The target is an anti-anti-sigma factor from Streptomycetaceae, possibly a single domain of it. Proteins of this family help regulate bacterial transcription by counteracting anti-sigma factors.

Target sequence: MSQVSFAVRRGGGGAGPVVLALTGDIDRDESVVLAEAAASVGEGDRDLRVDLSGVRFMDSSGLHFLVALRNEAEARGARFSLSGVRPQAARLVRLVGLEDFLGLPPETRSA

The site is mostly helical. Target residues L63, V67, L92, L95, V96, L98 and F101 form a hydrophobic surface, with polar residues such as D59, S60, H64 and R91 nearby. The starting design, a 69-residue minibinder, lay against it with its first two helices.

Starting design: SIEEEIEELKDLLDALEFFGKSENEEIGEKIARKRKENLSYFERLIAKIADVDPELGEKGKKFIKKFSN

A model of the two together, with the target as the first chain:
Amino acid sequence: MSQVSFAVRRGGGGAGPVVLALTGDIDRDESVVLAEAAASVGEGDRDLRVDLSGVRFMDSSGLHFLVALRNEAEARGARFSLSGVRPQAARLVRLVGLEDFLGLPPETRSA
Amino acid sequence: SIEEEIEELKDLLDALEFFGKSENEEIGEKIARKRKENLSYFERLIAKIADVDPELGEKGKKFIKKFSN
């Protein structure tokens, strides 16, 4: 059983971005579900927004997934954006140095 | 835990190696900058792990040397 699921929202009349919402933990074992998610949003000329608000944990396979989606969207002339990135996933993105590439906001104020 | 640090090092090495080969200049520059900023952390992590997993420790050391210049 997969630890992650996804939902795709497409606005009526073809307006606005396609929203891919992920829920659960993303790790190496979820490659089939992630491939299905990528296929569901990989066509058309609409912008793509990936909503990670339901993702509490993400490893390097999640980074591969996000970068691939951004590259594919740009290849077809679509914009890519992220929303709802939680602290653990944000840490990984920043340690690797992909925060600007993936559109992650600057770090929050220090505690 | 050391097990969590081992998994983090594996994730970091995989991601940094894969994205360091990118033809996208923007990705390459950002990764190189962040690698420099985090060098002390990576070196300490690699040293700690080398004490309990010498093979992974050596892999990390070779990776850091590969991108030191």

All structures here were modeled, and every effect on binding is a computed estimate that no experiment has tested. Each mutant was built from the best design so far, called the reference, and compared with it. Edits always refer to the binder.

## Mutant 1: I27L

Binding after I27L was predicted to be stronger. In helix 2, leucine lay against target L98 and F101 just as isoleucine had, while binder D11 gained a hydrogen bond to the backbone of target S60. Leucine branches farther from the backbone and generally suits helices better, which may have helped. This mutant became the reference.

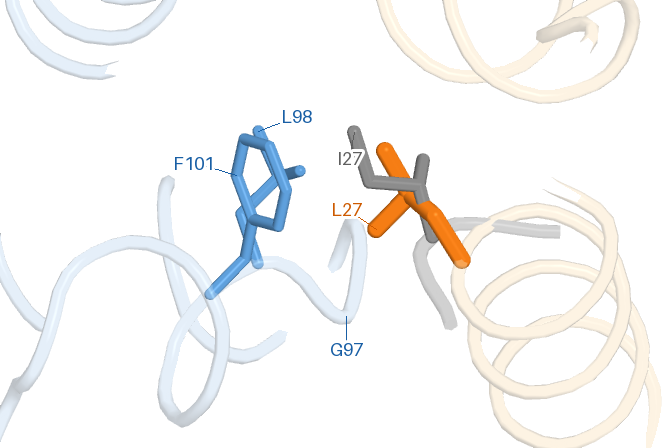
I27L beside target G97, L98 and F101, with the old side chain gray, the new one orange and target residues blue. Here and below, any dashes link polar atoms that lie close in one sampled model; the text counts only contacts that most of the models share.

## Mutant 2: E8D/D11A/F42L

With E8D/D11A/F42L, predicted affinity fell far below the reference, and no reliable binding pose emerged. In helix 1, E8 had formed a salt bridge with target R91, and D11 had hydrogen-bonded to the backbone of target S60. Aspartate has less reach than glutamate, and an alanine side chain cannot hydrogen-bond. F42, in helix 2, had only grazed target L95.

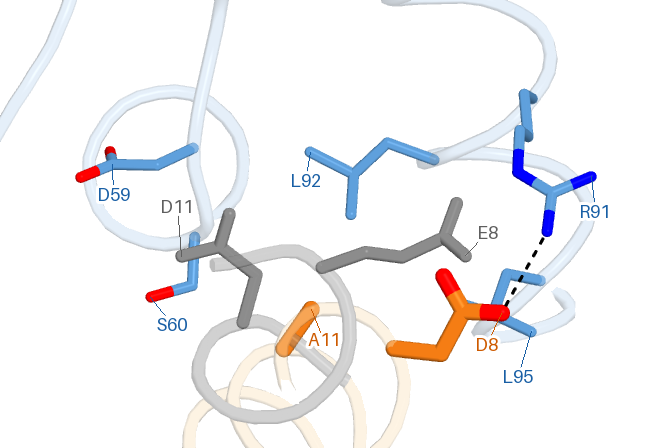
D11A and E8D with target D59, S60, R91, L92 and L95.

## Mutant 3: D11E/L12E/K34Q

Against the target, D11E/L12E/K34Q made for a much worse predicted binder, which the model could not place with confidence. L12E put a charge where leucine had covered target L95, D11E lengthened an acid already near target D59, and K34Q removed the charge that had paired with target E99. Any of these could have contributed.

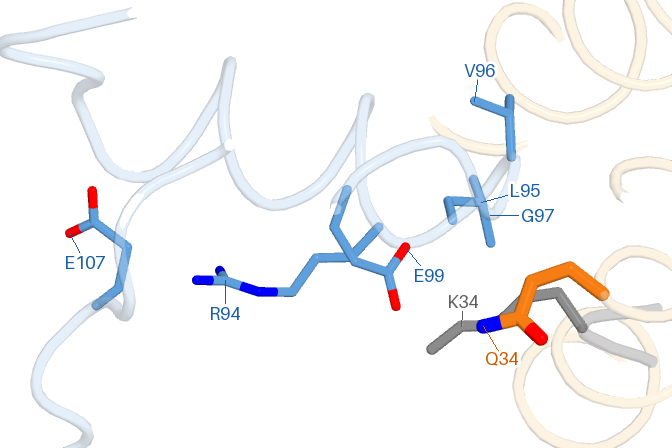
K34Q with target R94, L95, V96, G97, E99 and E107.

## Mutant 4: F18V/I31A

Per the model, binding after F18V/I31A moved sharply downward, leaving no dependable pose. F18, in helix 1, had rested on target H64, while I31, in helix 2, had brushed target V96, G97 and L98. Both edits removed hydrophobic bulk, but those modest contacts did not clearly explain so large a loss.

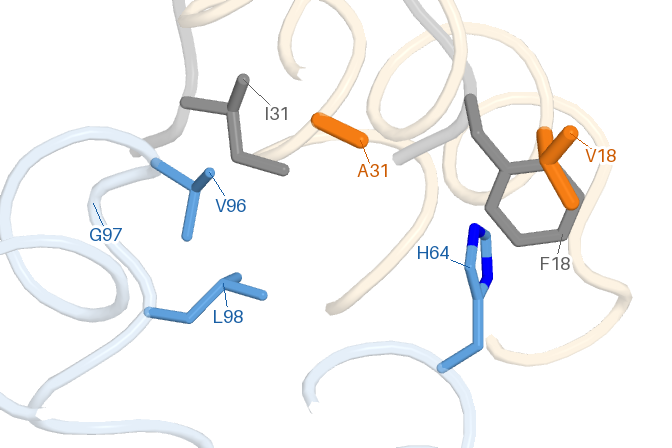
F18V and I31A with target H64, V96, G97 and L98.

## Mutant 5: F19L

Binding after F19L was predicted to be weaker. From helix 1, the phenylalanine ring had spanned target L63, H64, V67 and L98, whereas leucine reached only V96 and L98. Binder D11 also lost its hydrogen bond to the target S60 backbone, and binder A15 lost touch with target V96. Hydrophobicity alone seemed insufficient here, probably because the patch needs the breadth of a ring.

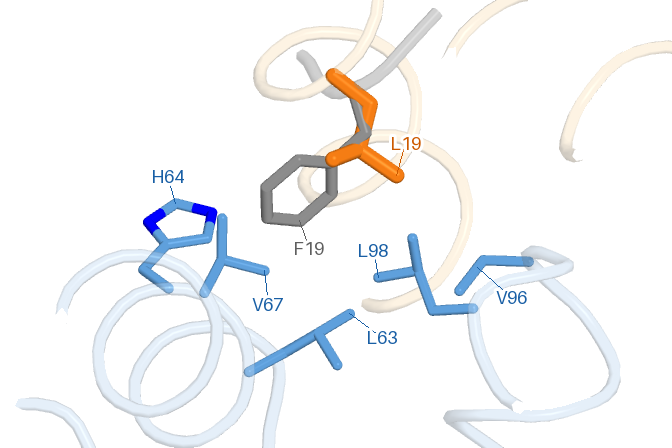
F19L with target L63, H64, V67, V96 and L98.

## Mutant 6: F18V/I31A/N38L

With F18V/I31A/N38L, predicted affinity rose far above the reference. V18 still met target H64, and A31 made no lasting target contact. In helix 2, N38 had hydrogen-bonded to the backbone of target L95, which L38 only skimmed. The pose shifted: binder E8 and L12 gained contact with target L92, and D11 gained a hydrogen bond to target S60 and stopped pressing on target D59, while binder D14 let go of S60.

Only N38L separated this mutant from mutant 4, so it made the difference in this background. Its own contact was slight, suggesting that it helped by changing how the helices sat. All three edits were carried forward.

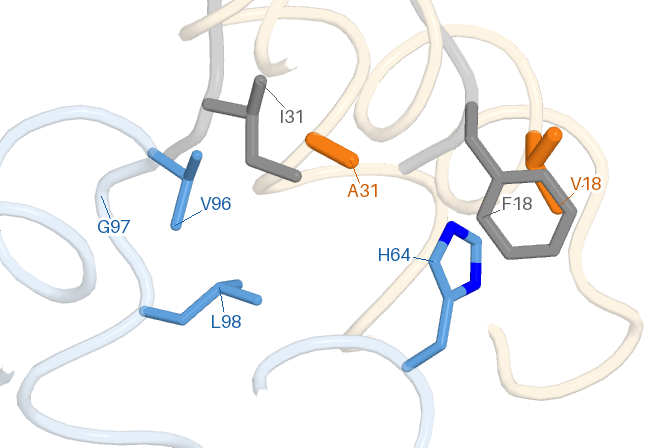
F18V and I31A shown with target H64, V96, G97 and L98.

## Mutant 7: A15H/N24W

A15H/N24W made for a much worse binder in the prediction, with no credible pose. A15, in helix 1, had sat against target H64, where histidine may have lacked room. Loop residue N24 had hydrogen-bonded to target N71 and E74 and touched F101, an arrangement that bulky tryptophan was unlikely to reproduce.

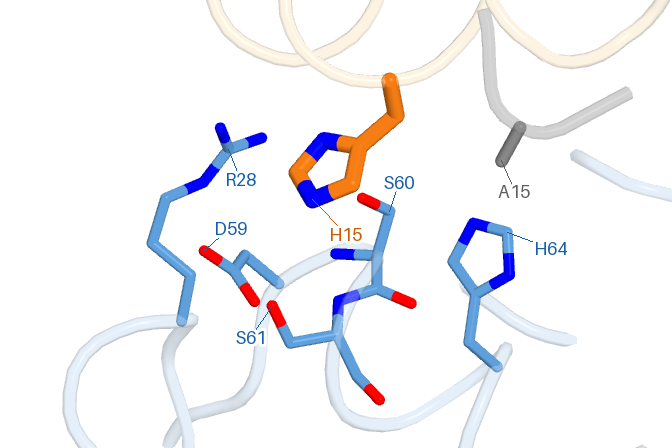
A15H laid onto the earlier pose, with target R28, D59, S60, S61 and H64.

## Mutant 8: E8A/L12Q/K30N

Modeled binding after E8A/L12Q/K30N dropped steeply, and the pose became uncertain. Alanine could not keep E8's salt bridge with target R91, and glutamine brought a polar group to where L12 had nestled among target L92, L95 and V96. K30, in helix 2, had made only glancing contact, so the helix 1 edits were the likelier causes.

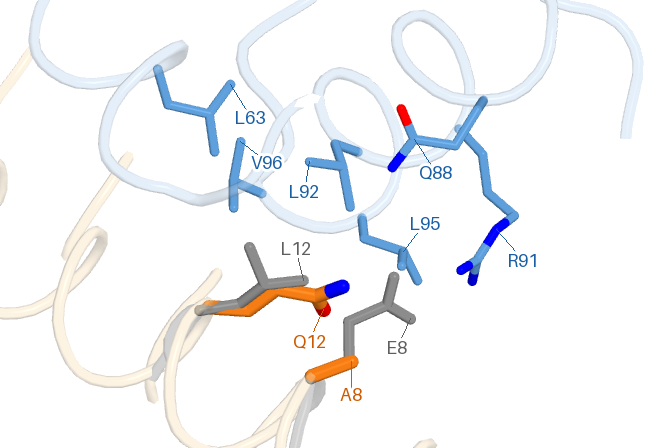
L12Q and E8A laid onto the earlier pose, with target Q88, R91, L92, L95 and V96.

## Mutant 9: L27V/K30I/K34R

Binding after L27V/K30I/K34R was predicted to be about the same. The smaller V27 kept target F101 but lost L98, while I30 settled onto target G97 and L98, which lysine had hardly reached. R34 added a hydrogen bond to the backbone of target L95. Gains and losses may have canceled, and the reference stayed.

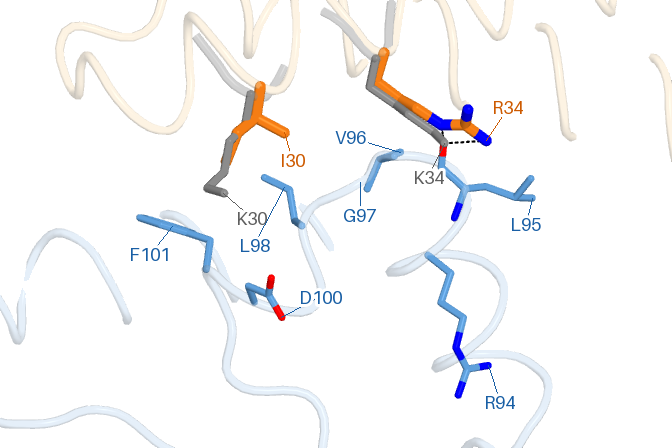
K34R and K30I with target R94, L95, V96, G97, L98, D100 and F101.

## Mutant 10: A15N/E26Y/L27T

With A15N/E26Y/L27T, computed affinity decreased greatly, and no convincing complex formed. Tyrosine removed the charge behind E26's salt bridge from helix 2 to target R70. Threonine put a hydroxyl where L27 had covered target L98 and F101, and asparagine added bulk beside target H64. The effects could not be separated.

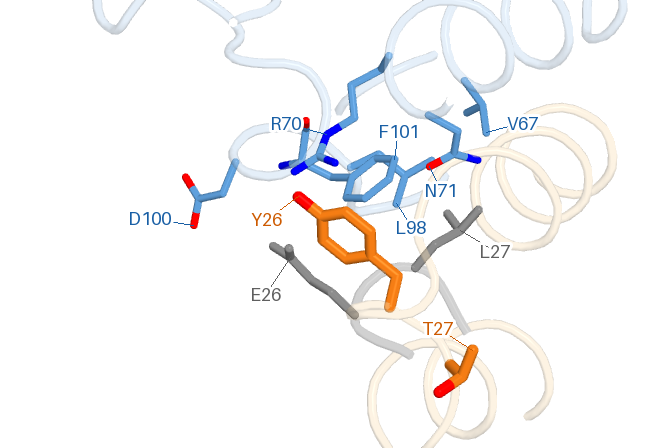
L27T and E26Y laid onto the earlier pose, with target V67, R70, N71, L98, D100 and F101.

## Mutant 11: L16I/K34Q

Against the target, L16I/K34Q made for a far poorer predicted binder, without a trustworthy pose. L16, in helix 1, had leaned on target V96, and K34 had stretched along target L95, V96 and G97. Branching near the backbone at 16, or a shorter, neutral side chain at 34, may have upset this fit.

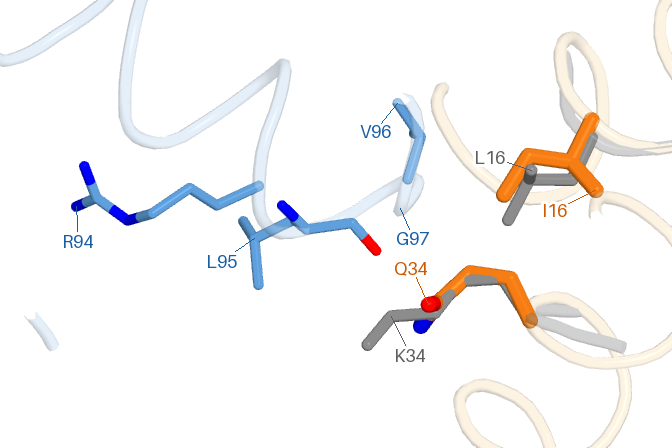
K34Q and L16I laid onto the earlier pose, with target R94, L95, V96 and G97.

## Mutant 12: D11L/L27V

Per the model, binding after D11L/L27V moved far downward, with no settled pose. Leucine relieved D11's like-charge proximity to target D59 but gave up its hydrogen bonds to target S60. Since L27V had been tolerated alongside other edits in mutant 9, suspicion fell mainly on D11L.

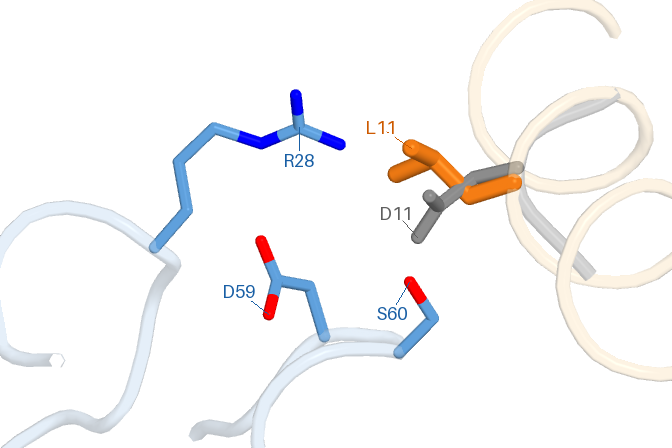
D11L laid onto the earlier pose, with target R28, D59 and S60.

## Mutant 13: K34R

Binding after K34R was predicted to be essentially unchanged. Arginine stayed against target V96 and G97, and traded lysine's packing on target L95 for a hydrogen bond to its backbone. Either long, basic side chain seemed to serve, and the reference kept lysine.

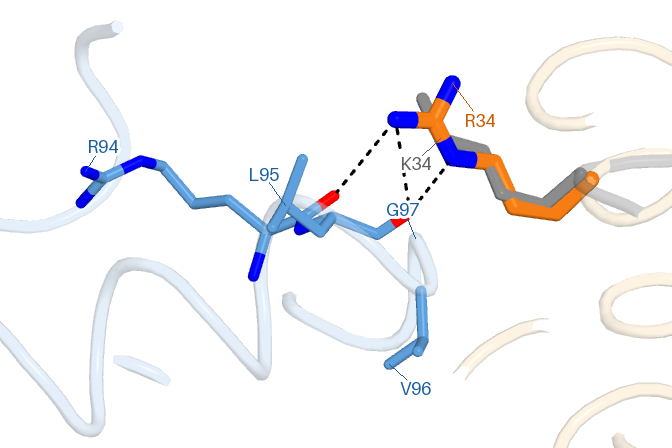
K34R with target R94, L95, V96 and G97.

## Mutant 14: L12Y/F19T

With L12Y/F19T, predicted affinity decreased sharply, and the model found no secure placement. Tyrosine may have crowded the space L12 had filled among target L92, L95 and V96. Threonine was probably too small and polar to replace F19 over target L63, H64, V67 and L98, where even leucine had fallen short.

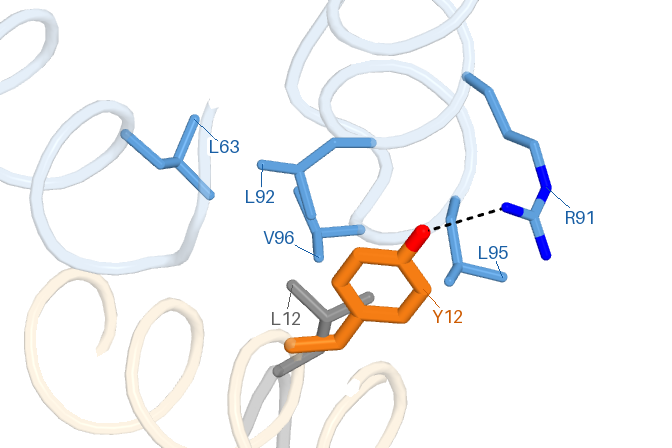
L12Y with target L63, R91, L92, L95 and V96.

## Mutant 15: E8D/D11E

E8D/D11E made for a much worse modeled binder, whose pose was unresolved. Both charges were preserved, but the acid facing target R91 became shorter and the one beside target D59 and S60 longer. Reach therefore appeared to matter at one or both positions.

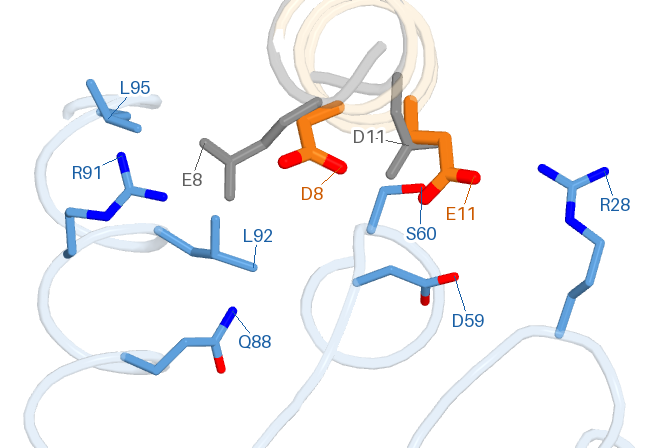
E8D and D11E laid onto the earlier pose, with target R28, D59, S60, R91 and L92.

## Mutant 16: K30I/S68K

Per the model, binding after K30I/S68K moved upward. Isoleucine replaced lysine's glancing touch with packing against target G97 and L98, although binder N24 lost its hydrogen bond to target E74 and binder K34 slipped off target L95. Position 68, in the terminal loop, had no stable target contact before or after. The added hydrophobic contact was a plausible cause, but neither edit was tried alone. Both entered the reference.

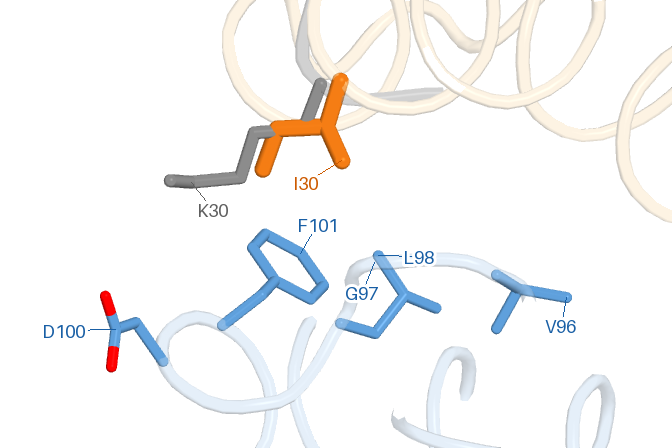
K30I with target V96, G97, L98, D100 and F101.

## Mutant 17: L38I

Binding after L38I was predicted to be weaker. Both side chains only grazed target L95, so the contacts did not explain the loss. Leucine's shape or greater helix preference may have supported the binder's own structure better.

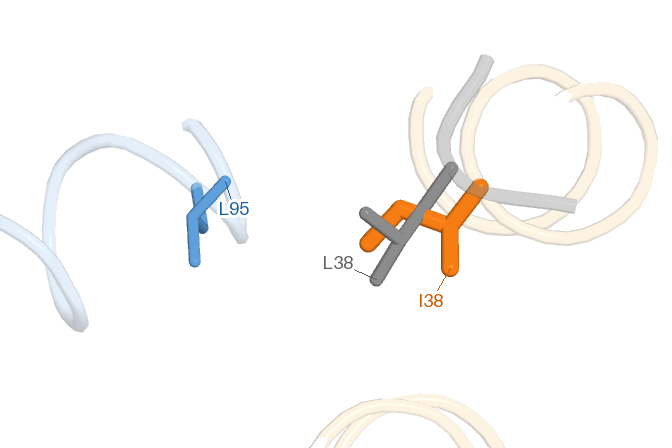
L38I beside target L95.

## Mutant 18: E8T/L27R/I30M

With E8T/L27R/I30M, predicted affinity fell far below the reference, and no pose was well supported. Threonine could not form E8's salt bridge with target R91, and arginine brought a charge to the nonpolar surface of target L98 and F101. Methionine at least preserved hydrophobic character beside target G97 and L98.

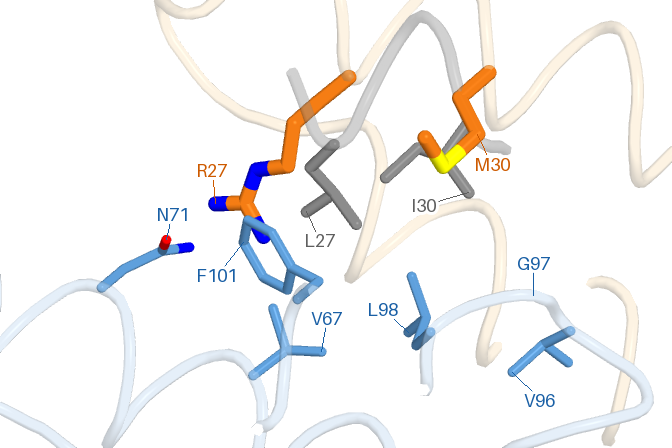
L27R and I30M laid onto the earlier pose, with target V67, N71, V96, G97, L98 and F101.

## Mutant 19: V18F/L38N/K68S

Against the target, V18F/L38N/K68S made for a much worse predicted binder. These returns to starting residues changed little locally: F18 met target H64, N38 brushed target L95, and S68 made no lasting contact. Elsewhere, binder E8 lost target L92, A15 lost target H64, and E26 lost its salt bridge with target R70. This fitted an indirect role for position 38, though the reversions were not separated.

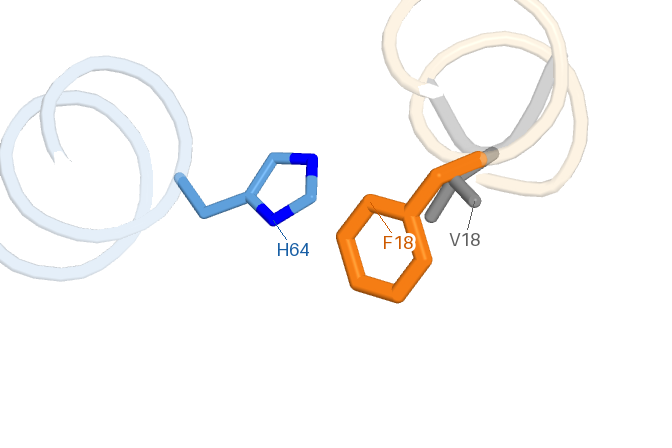
V18F beside target H64.

## The final design

The best design was mutant 16, which carried F18V/I27L/K30I/I31A/N38L/S68K. It was predicted to bind far better than the start, with a confidently modeled interface.

Final design: SIEEEIEELKDLLDALEVFGKSENEELGEIAARKRKELLSYFERLIAKIADVDPELGEKGKKFIKKFKN

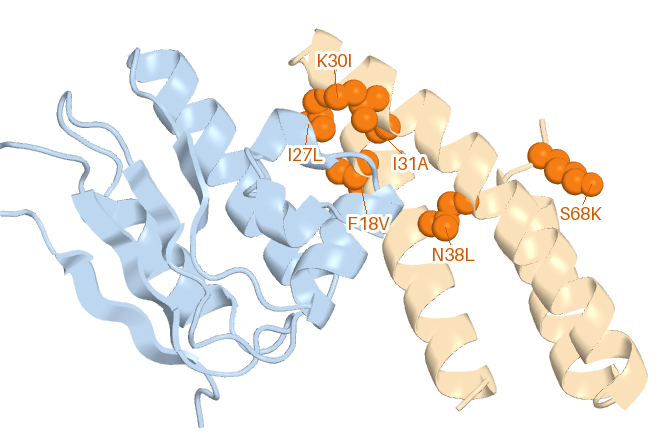
The whole final complex, with the target pale blue, the binder pale orange and side chains that differ from the start as orange spheres.

## What this target wants

The predictions favor a broad hydrophobic face. On binder helix 1, that means leucine at 12 against target L92, L95 and V96, leucine at 16 against V96, and phenylalanine at 19 across L63, H64, V67 and L98. Alanine at 15 and valine at 18 meet target H64. On helix 2, leucine at 27 and isoleucine at 30 cover target G97, L98 and F101, with lysine or arginine at 34. Leucine is favored at 38, although it hardly touches the target.

Around that face, the predictions favor keeping binder E8 for target R91, D11 for target S60 and R28, N24 for target N71, and E26 for target R70. They argue against shrinking F19, placing polar or charged groups at 12 or 27, enlarging A15, or changing the length of the acids at 8 and 11. Most of these cautions rest on combined edits, and an edit that scores poorly in one combination may be part of a predicted gain in another.